The target is a DUF3168 domain-containing protein from Coriobacteriia.

Target sequence: MRLNAQAVVRAHLAAELPDAEVGVKVPNPRPPSFVLVQREGGSMKDAYRDGPGIGVTCWGQTEAKAYDLAERASRAMLSLERVPGVASVAEEALRSDPDPEDSSPRWYGSYTLVTYQINS

Starting binder: MTLEEILAAAANWREDPSTVEDLMREVGGNPGLVTPDEDPEEVAAVVFFFWVQYQRRQREARR

Backbone model:
Amino acid sequence: MRLNAQAVVRAHLAAELPDAEVGVKVPNPRPPSFVLVQREGGSMKDAYRDGPGIGVTCWGQTEAKAYDLAERASRAMLSLERVPGVASVAEEALRSDPDPEDSSPRWYGSYTLVTYQINS
Amino acid sequence: MTLEEILAAAANWREDPSTVEDLMREVGGNPGLVTPDEDPEEVAAVVFFFWVQYQRRQREARR
């Protein structure tokens, strides 16, 4: 059974970032501090490992607050490397990404994980 | 607890969430880390993720 990386990362970030709402869809209305987690592709590395790509998008009320949230999300993402079942985490990008709808401050991080399959 | 037991608890999540909530309280410290709109496979993945970490901490504490 392939690890559901999106669901796991959402729950992990929710535990690590208690000051923000973390979800896999943006609610309407969007909370002032919100983190969106989405699987952005990836493929099996071999019969035992998966290589999911994960996007983490952080909104804040100011540029500084959005960055602070994204930087803390980055630390939380990298901490997954110490979790059983996760072989590695690499941050591919961390960049300012203002919301095109309303210019709300927003930062985006892109991560590649290597995870082991769960046998049932 | 086994992966099979976690899968069984998650499969019953929508009819009786109490088993998953009790598990998440014990292994994750917060039953709310599983959300109401998650399906049984998502629930199982989250519970398993925290359970494995919990078991590791328990083994290390016994040293």

All structures and binding effects here are computed predictions, untested by experiment.

The binder's Gly32 lies in a loop and makes no lasting contact with the target. Is Gly32Ser likely to harm binding?

Prediction: No, it is likely neutral. Serine makes no lasting contact either, and the starting sequence remains the working design.

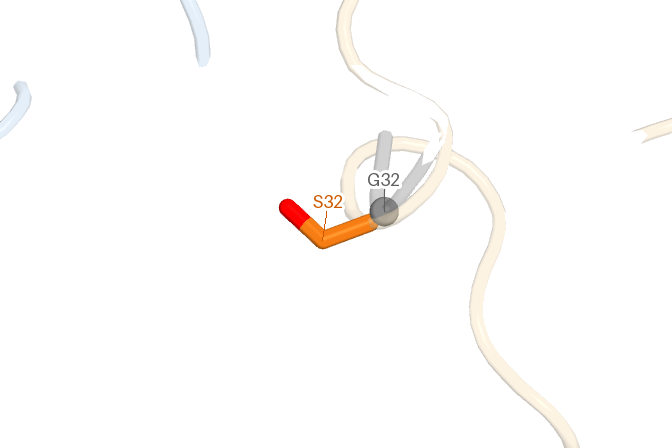
Gly32Ser, with no target residue nearby; close-ups show old side chains in gray, new ones in orange and target residues in blue. Only one of the repeated predictions is pictured each time, with dashes for its possible hydrogen bonds; the description keeps to bonds found in a majority of the models.

Trp13, in the binder's first helix, also lacks a steady contact. Does the Trp13Tyr variant hold the target more tightly?

Prediction: Seemingly not; its grip loosens. The model cannot place it reliably on the target, a result the contacts do not explain.

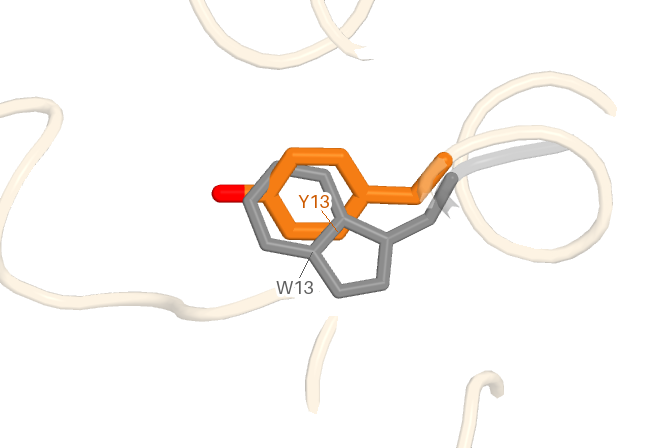
Trp13Tyr overlaid on the earlier pose, with no target residue nearby.

In the binder's third helix, Ala45 grazes target Asn4 and Val8, Val46 rests against Ala7 and Ala11, and Val52 meets Pro84. Does Ala45Gly/Val46Leu/Val52Met help or hurt?

Prediction: It hurts, and no dependable binding arrangement emerges. Glycine may weaken the helix, or the larger side chains may crowd the interface, but their effects cannot be separated.

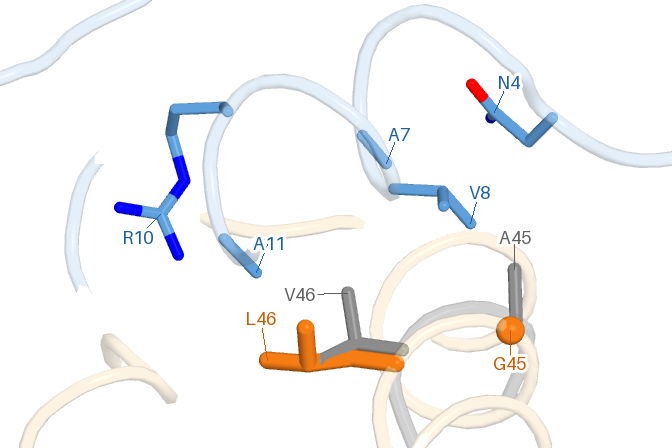
Ala45Gly and Val46Leu overlaid on the earlier pose, near target Asn4, Ala7, Val8 and Ala11.

Leu7, in the binder's first helix, brushes target Met1 and Ser120. Does Leu7Lys compromise binding?

Prediction: Yes, binding is compromised, and the binder's placement becomes uncertain. Leucine may support the binder's own hydrophobic packing, which a charged side chain would disturb.

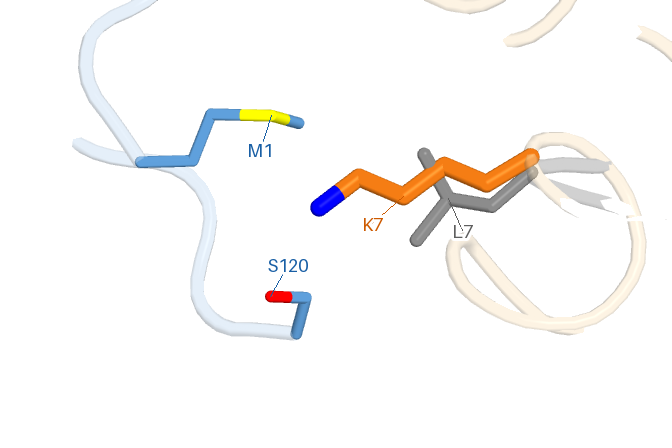
Leu7Lys overlaid on the earlier pose, near target Met1 and Ser120.

The binder's Phe49 nestles among target Val8, His12, Leu80 and Val83. Is changing it along with Leu7 and Val46, as Leu7Arg/Val46Leu/Phe49Val, tolerated without loss of affinity?

Prediction: No, affinity is lost, with no convincing complex. Valine probably cannot fill the ring's space, although either accompanying substitution could also be responsible.

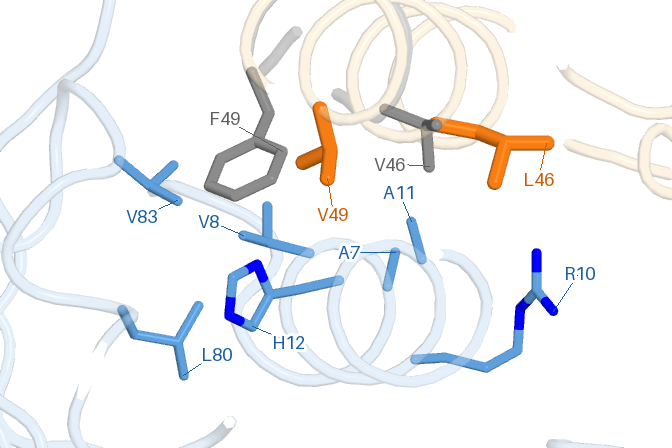
Phe49Val and Val46Leu, with target Ala7, Val8, Ala11, His12, Leu80 and Val83.

Gln53, in the binder's third helix, leans on target Val83. Does Gln53Phe make the binder stickier?

Prediction: No, less sticky, and its position on the target is unresolved. Even beside a hydrophobic valine, a rigid ring may fit less well than a flexible, neutral amide.

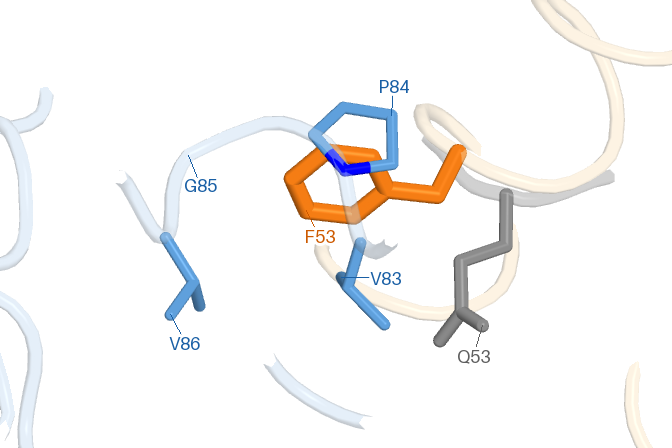
Gln53Phe overlaid on the earlier pose, near target Val83 and Pro84.

The binder's Ala45 only skims target Asn4 and Val8. Is Ala45Ser likely to harm binding?

Prediction: No, it is likely very beneficial, and this becomes the working design. Ser45 settles against target Asn4 and hydrogen-bonds to its backbone. Binder Glu41 also gains a hydrogen bond to Asn4, while binder Leu3 reaches target Asn119. The small hydroxyl probably anchors this loop of the target without crowding it.

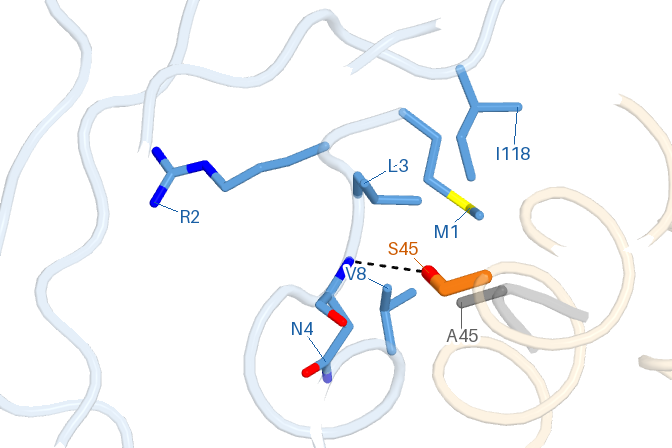
Ala45Ser, with target Met1, Arg2, Leu3, Asn4, Val8 and Ile118.

With Ser45 in place, the binder's Trp13 still has no regular partner on the target. Does Trp13Tyr now give a tighter hold?

Prediction: Seemingly not; the grip loosens. Tyrosine also stays off the target, so any effect is presumably indirect.

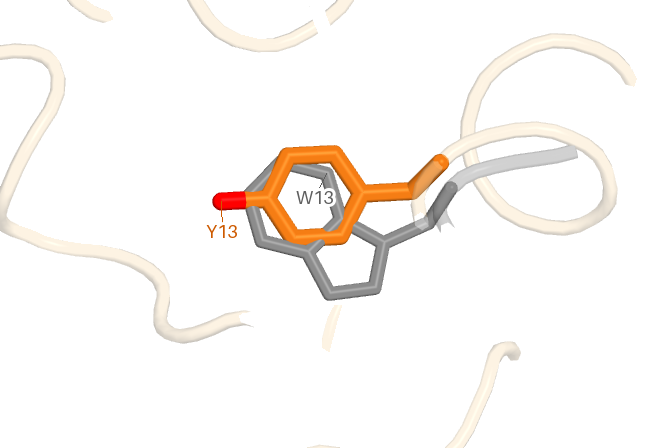
Trp13Tyr, with no target residue close enough to draw.

Like Trp13, the binder's Thr19 in the second helix and Asp39 in a loop make no sustained contact. Does Trp13Tyr/Thr19Val/Asp39Thr help or hurt?

Prediction: It helps, and all three enter the working design. None of the new residues engages the target steadily, so contacts offer no explanation. Because Trp13Tyr alone is unfavorable, the gain presumably depends on one or both of its companions.

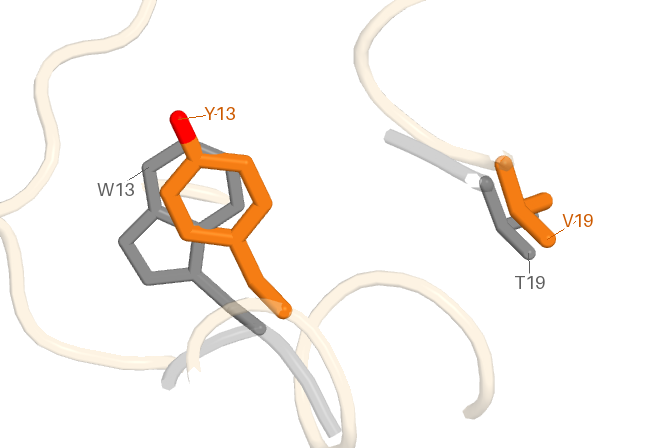
Trp13Tyr and Thr19Val, with no target residue nearby.

Leu3, in the binder's first helix, lies against target Ile118 and Asn119. Does Leu3Lys compromise binding?

Prediction: Yes, binding suffers. Lysine keeps Asn119 and hydrogen-bonds to its backbone, but it gives up Ile118, and binder Glu41 loses its contact with target Met1. The new bond apparently cannot repay the lost packing.

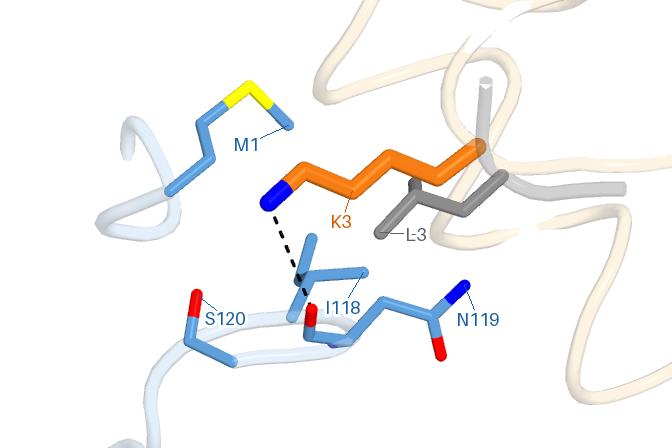
Leu3Lys, with target Met1, Ile118, Asn119 and Ser120.

Asn12, in the binder's first helix, has no persistent target contact. Is Asn12His tolerated without loss of affinity?

Prediction: Yes, with affinity about unchanged. Histidine likewise stays clear of the target, and the working design keeps Asn12.

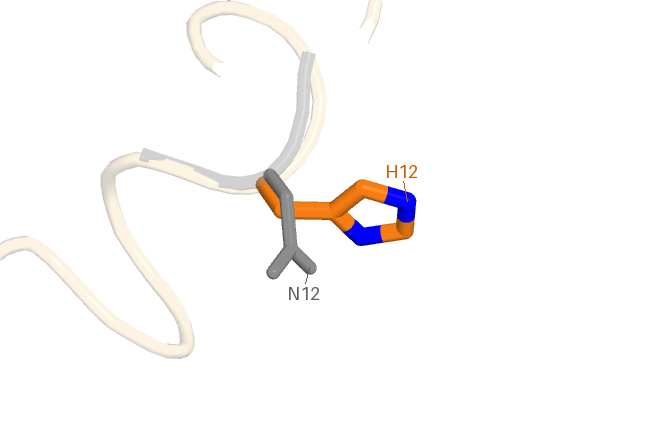
Asn12His, with no target residue nearby.

In the binder's third helix, Ala44 just reaches target Met1 and Phe48 presses on Ile118. Does changing both along with Asn12, as Asn12His/Ala44Val/Phe48Met, make the binder stickier?

Prediction: No, less sticky. His12 remains uninvolved and Val44 meets Met1 more fully, but Met48 only grazes Ile118, which binder Leu3 also releases. Weaker packing around Ile118 is a plausible cause, though this design cannot isolate it.

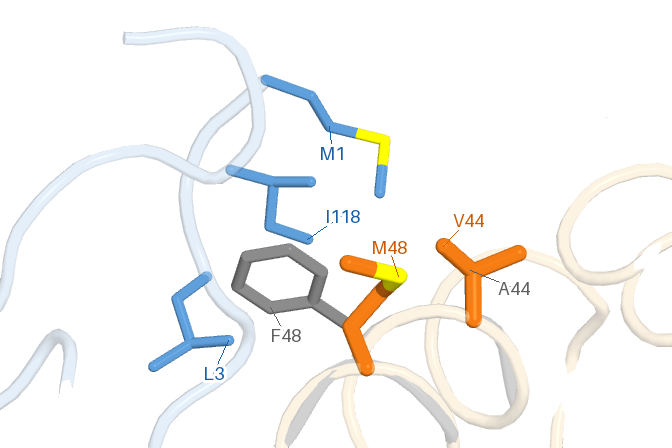
Ala44Val and Phe48Met, with target Met1, Leu3 and Ile118.

The working design still has Ala44 in light contact with target Met1. Is Ala44Val alone likely to harm binding?

Prediction: No, it is likely beneficial, and it joins the working design. Valine's extra methyl groups fit against Met1, and this hydrophobic contact seems to outweigh binder Phe50 losing touch with target Ala15.

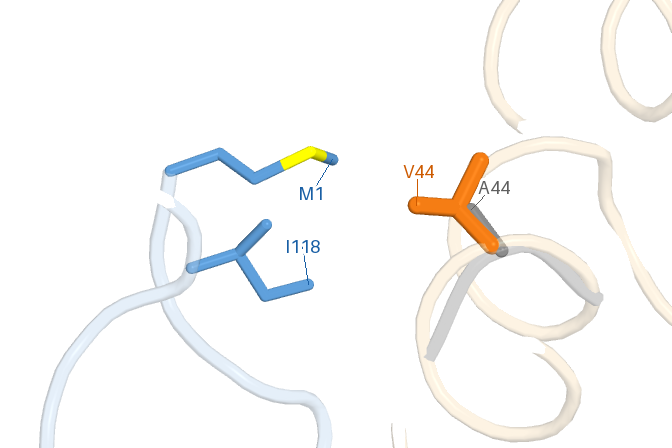
Ala44Val, with target Met1 and Ile118.

The binder's Phe48 covers target Ile118. Does the Phe48Glu variant hold on more tightly?

Prediction: Seemingly not; its grip loosens sharply. Glutamate scarcely reaches Ile118, and binder Leu3 loses both Ile118 and Asn119. A carboxylate is probably a poor partner for this hydrophobic patch.

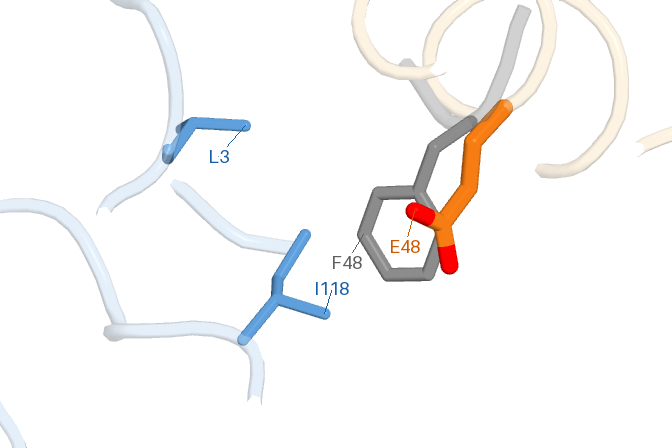
Phe48Glu, with target Leu3 and Ile118.

Methionine offers an uncharged alternative to the binder's Phe48 beside target Ile118. Does Phe48Met alone help or hurt?

Prediction: It hurts badly. Met48 makes only glancing contact and binder Leu3 again loses Ile118, although binder Phe50 regains target Ala15. Hydrophobicity alone seems insufficient: the broad ring may both cover Ile118 and keep Leu3 in position.

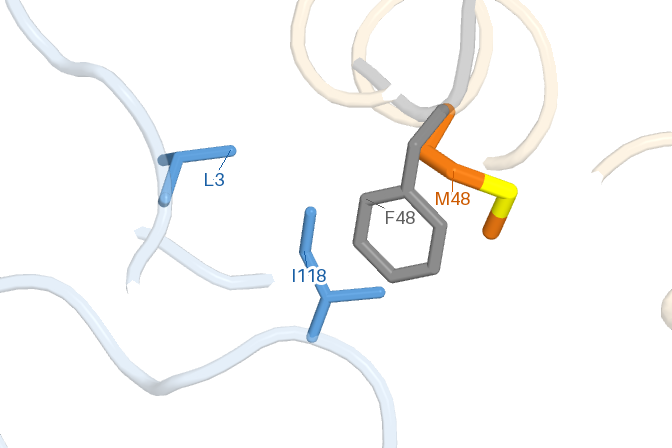
Phe48Met, with target Leu3 and Ile118.

The binder's Val46 sits against Ala7 and Ala11 on a target helix. Does Val46Trp compromise binding?

Prediction: Yes, severely, leaving no credible bound arrangement. The two helices probably approach too closely to admit tryptophan. Both designs containing Val46Leu also fare poorly, which fits a size limit without proving one.

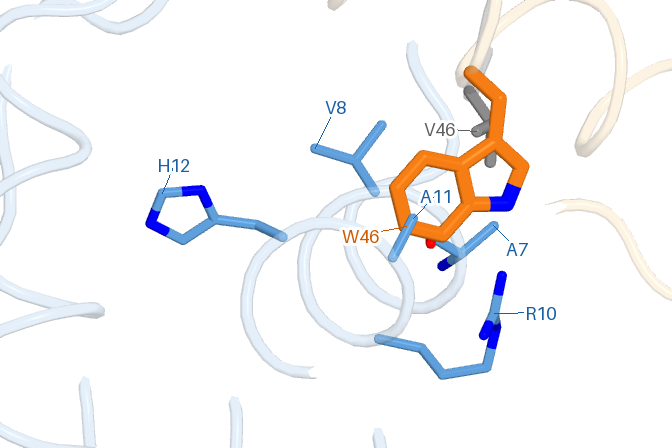
Val46Trp overlaid on the earlier pose, near target Ala7, Val8, Arg10, Ala11 and His12.

Arg56, in the binder's third helix, hydrogen-bonds to the backbone of target Arg82 and lies along Pro84. Is Arg56Val tolerated without loss of affinity?

Prediction: No, much affinity is lost. Valine cannot form the hydrogen bond and hardly meets Pro84. Arginine's reach and polar tip both appear to matter.

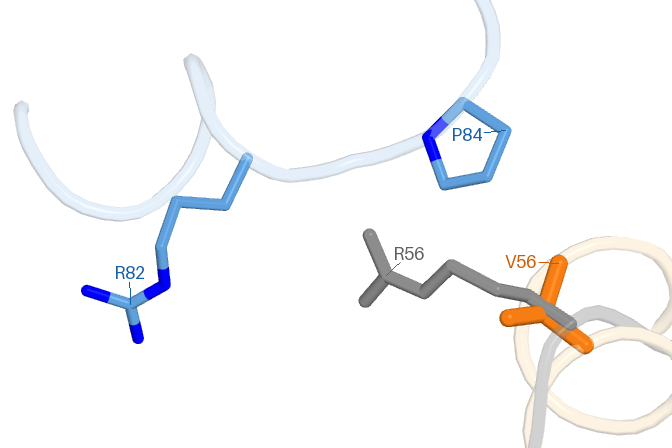
Arg56Val, with target Arg82 and Pro84.

The binder's Gln53 contacts target Val83. Does Gln53Glu make the binder stickier?

Prediction: No, less sticky. Glutamate keeps the Val83 contact and binder Leu3 picks up target Ser120, but binder Arg56 loses its hydrogen bond to target Arg82. The new negative charge, one helical turn away, may draw Arg56 aside.

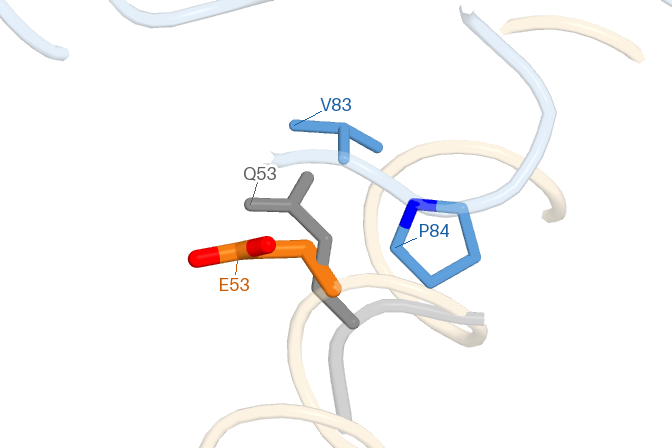
Gln53Glu, with target Val83 and Pro84.

The best design overall carries Trp13Tyr/Thr19Val/Asp39Thr/Ala44Val/Ala45Ser. It is predicted to bind far better than the starting binder, with a confidently modeled interface.

Final binder: MTLEEILAAAANYREDPSVVEDLMREVGGNPGLVTPDETPEEVVSVVFFFWVQYQRRQREARR

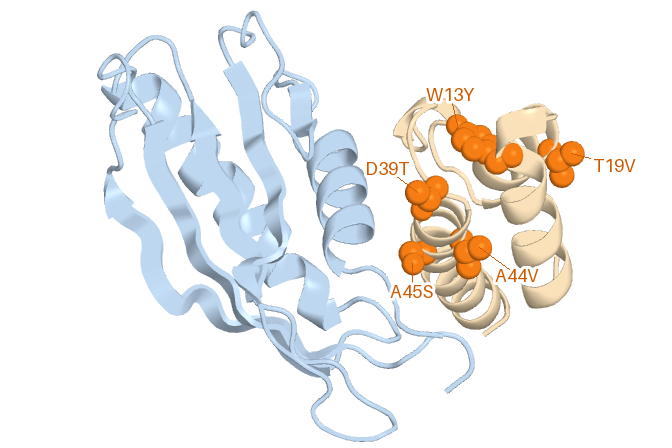
The final complex, with the target pale blue, the binder pale orange and substituted side chains as orange spheres.

What does this target want from a binder? The predictions favor an interface carried mainly by the third helix. Near the target's N-terminus, they favor a small hydrogen-bonding serine at binder position 45 for Asn4 and a compact hydrophobic valine at 44 for Met1. Target Ile118 is best served by the binder's aromatic Phe48 and aliphatic Leu3 together. Binder position 46 suits a small hydrophobic residue against Ala7 and Ala11. At the helix's far end, neutral Gln53 meets target Val83, and the long Arg56 reaches the backbone of target Arg82.

The modeled interface also keeps binder Phe49 among target Val8, His12, Leu80 and Val83, while target Arg10 forms a salt bridge with binder Glu38 and a hydrogen bond with the backbone of binder Leu33. None of these binder residues is tested individually.

The predictions argue against charge at binder positions 3, 7, 48 and 53, bulky rings at 46 and 53, removing the ring at 48, and shortening Arg56. They also suggest that an added hydrogen bond is not worth having when it costs good hydrophobic packing.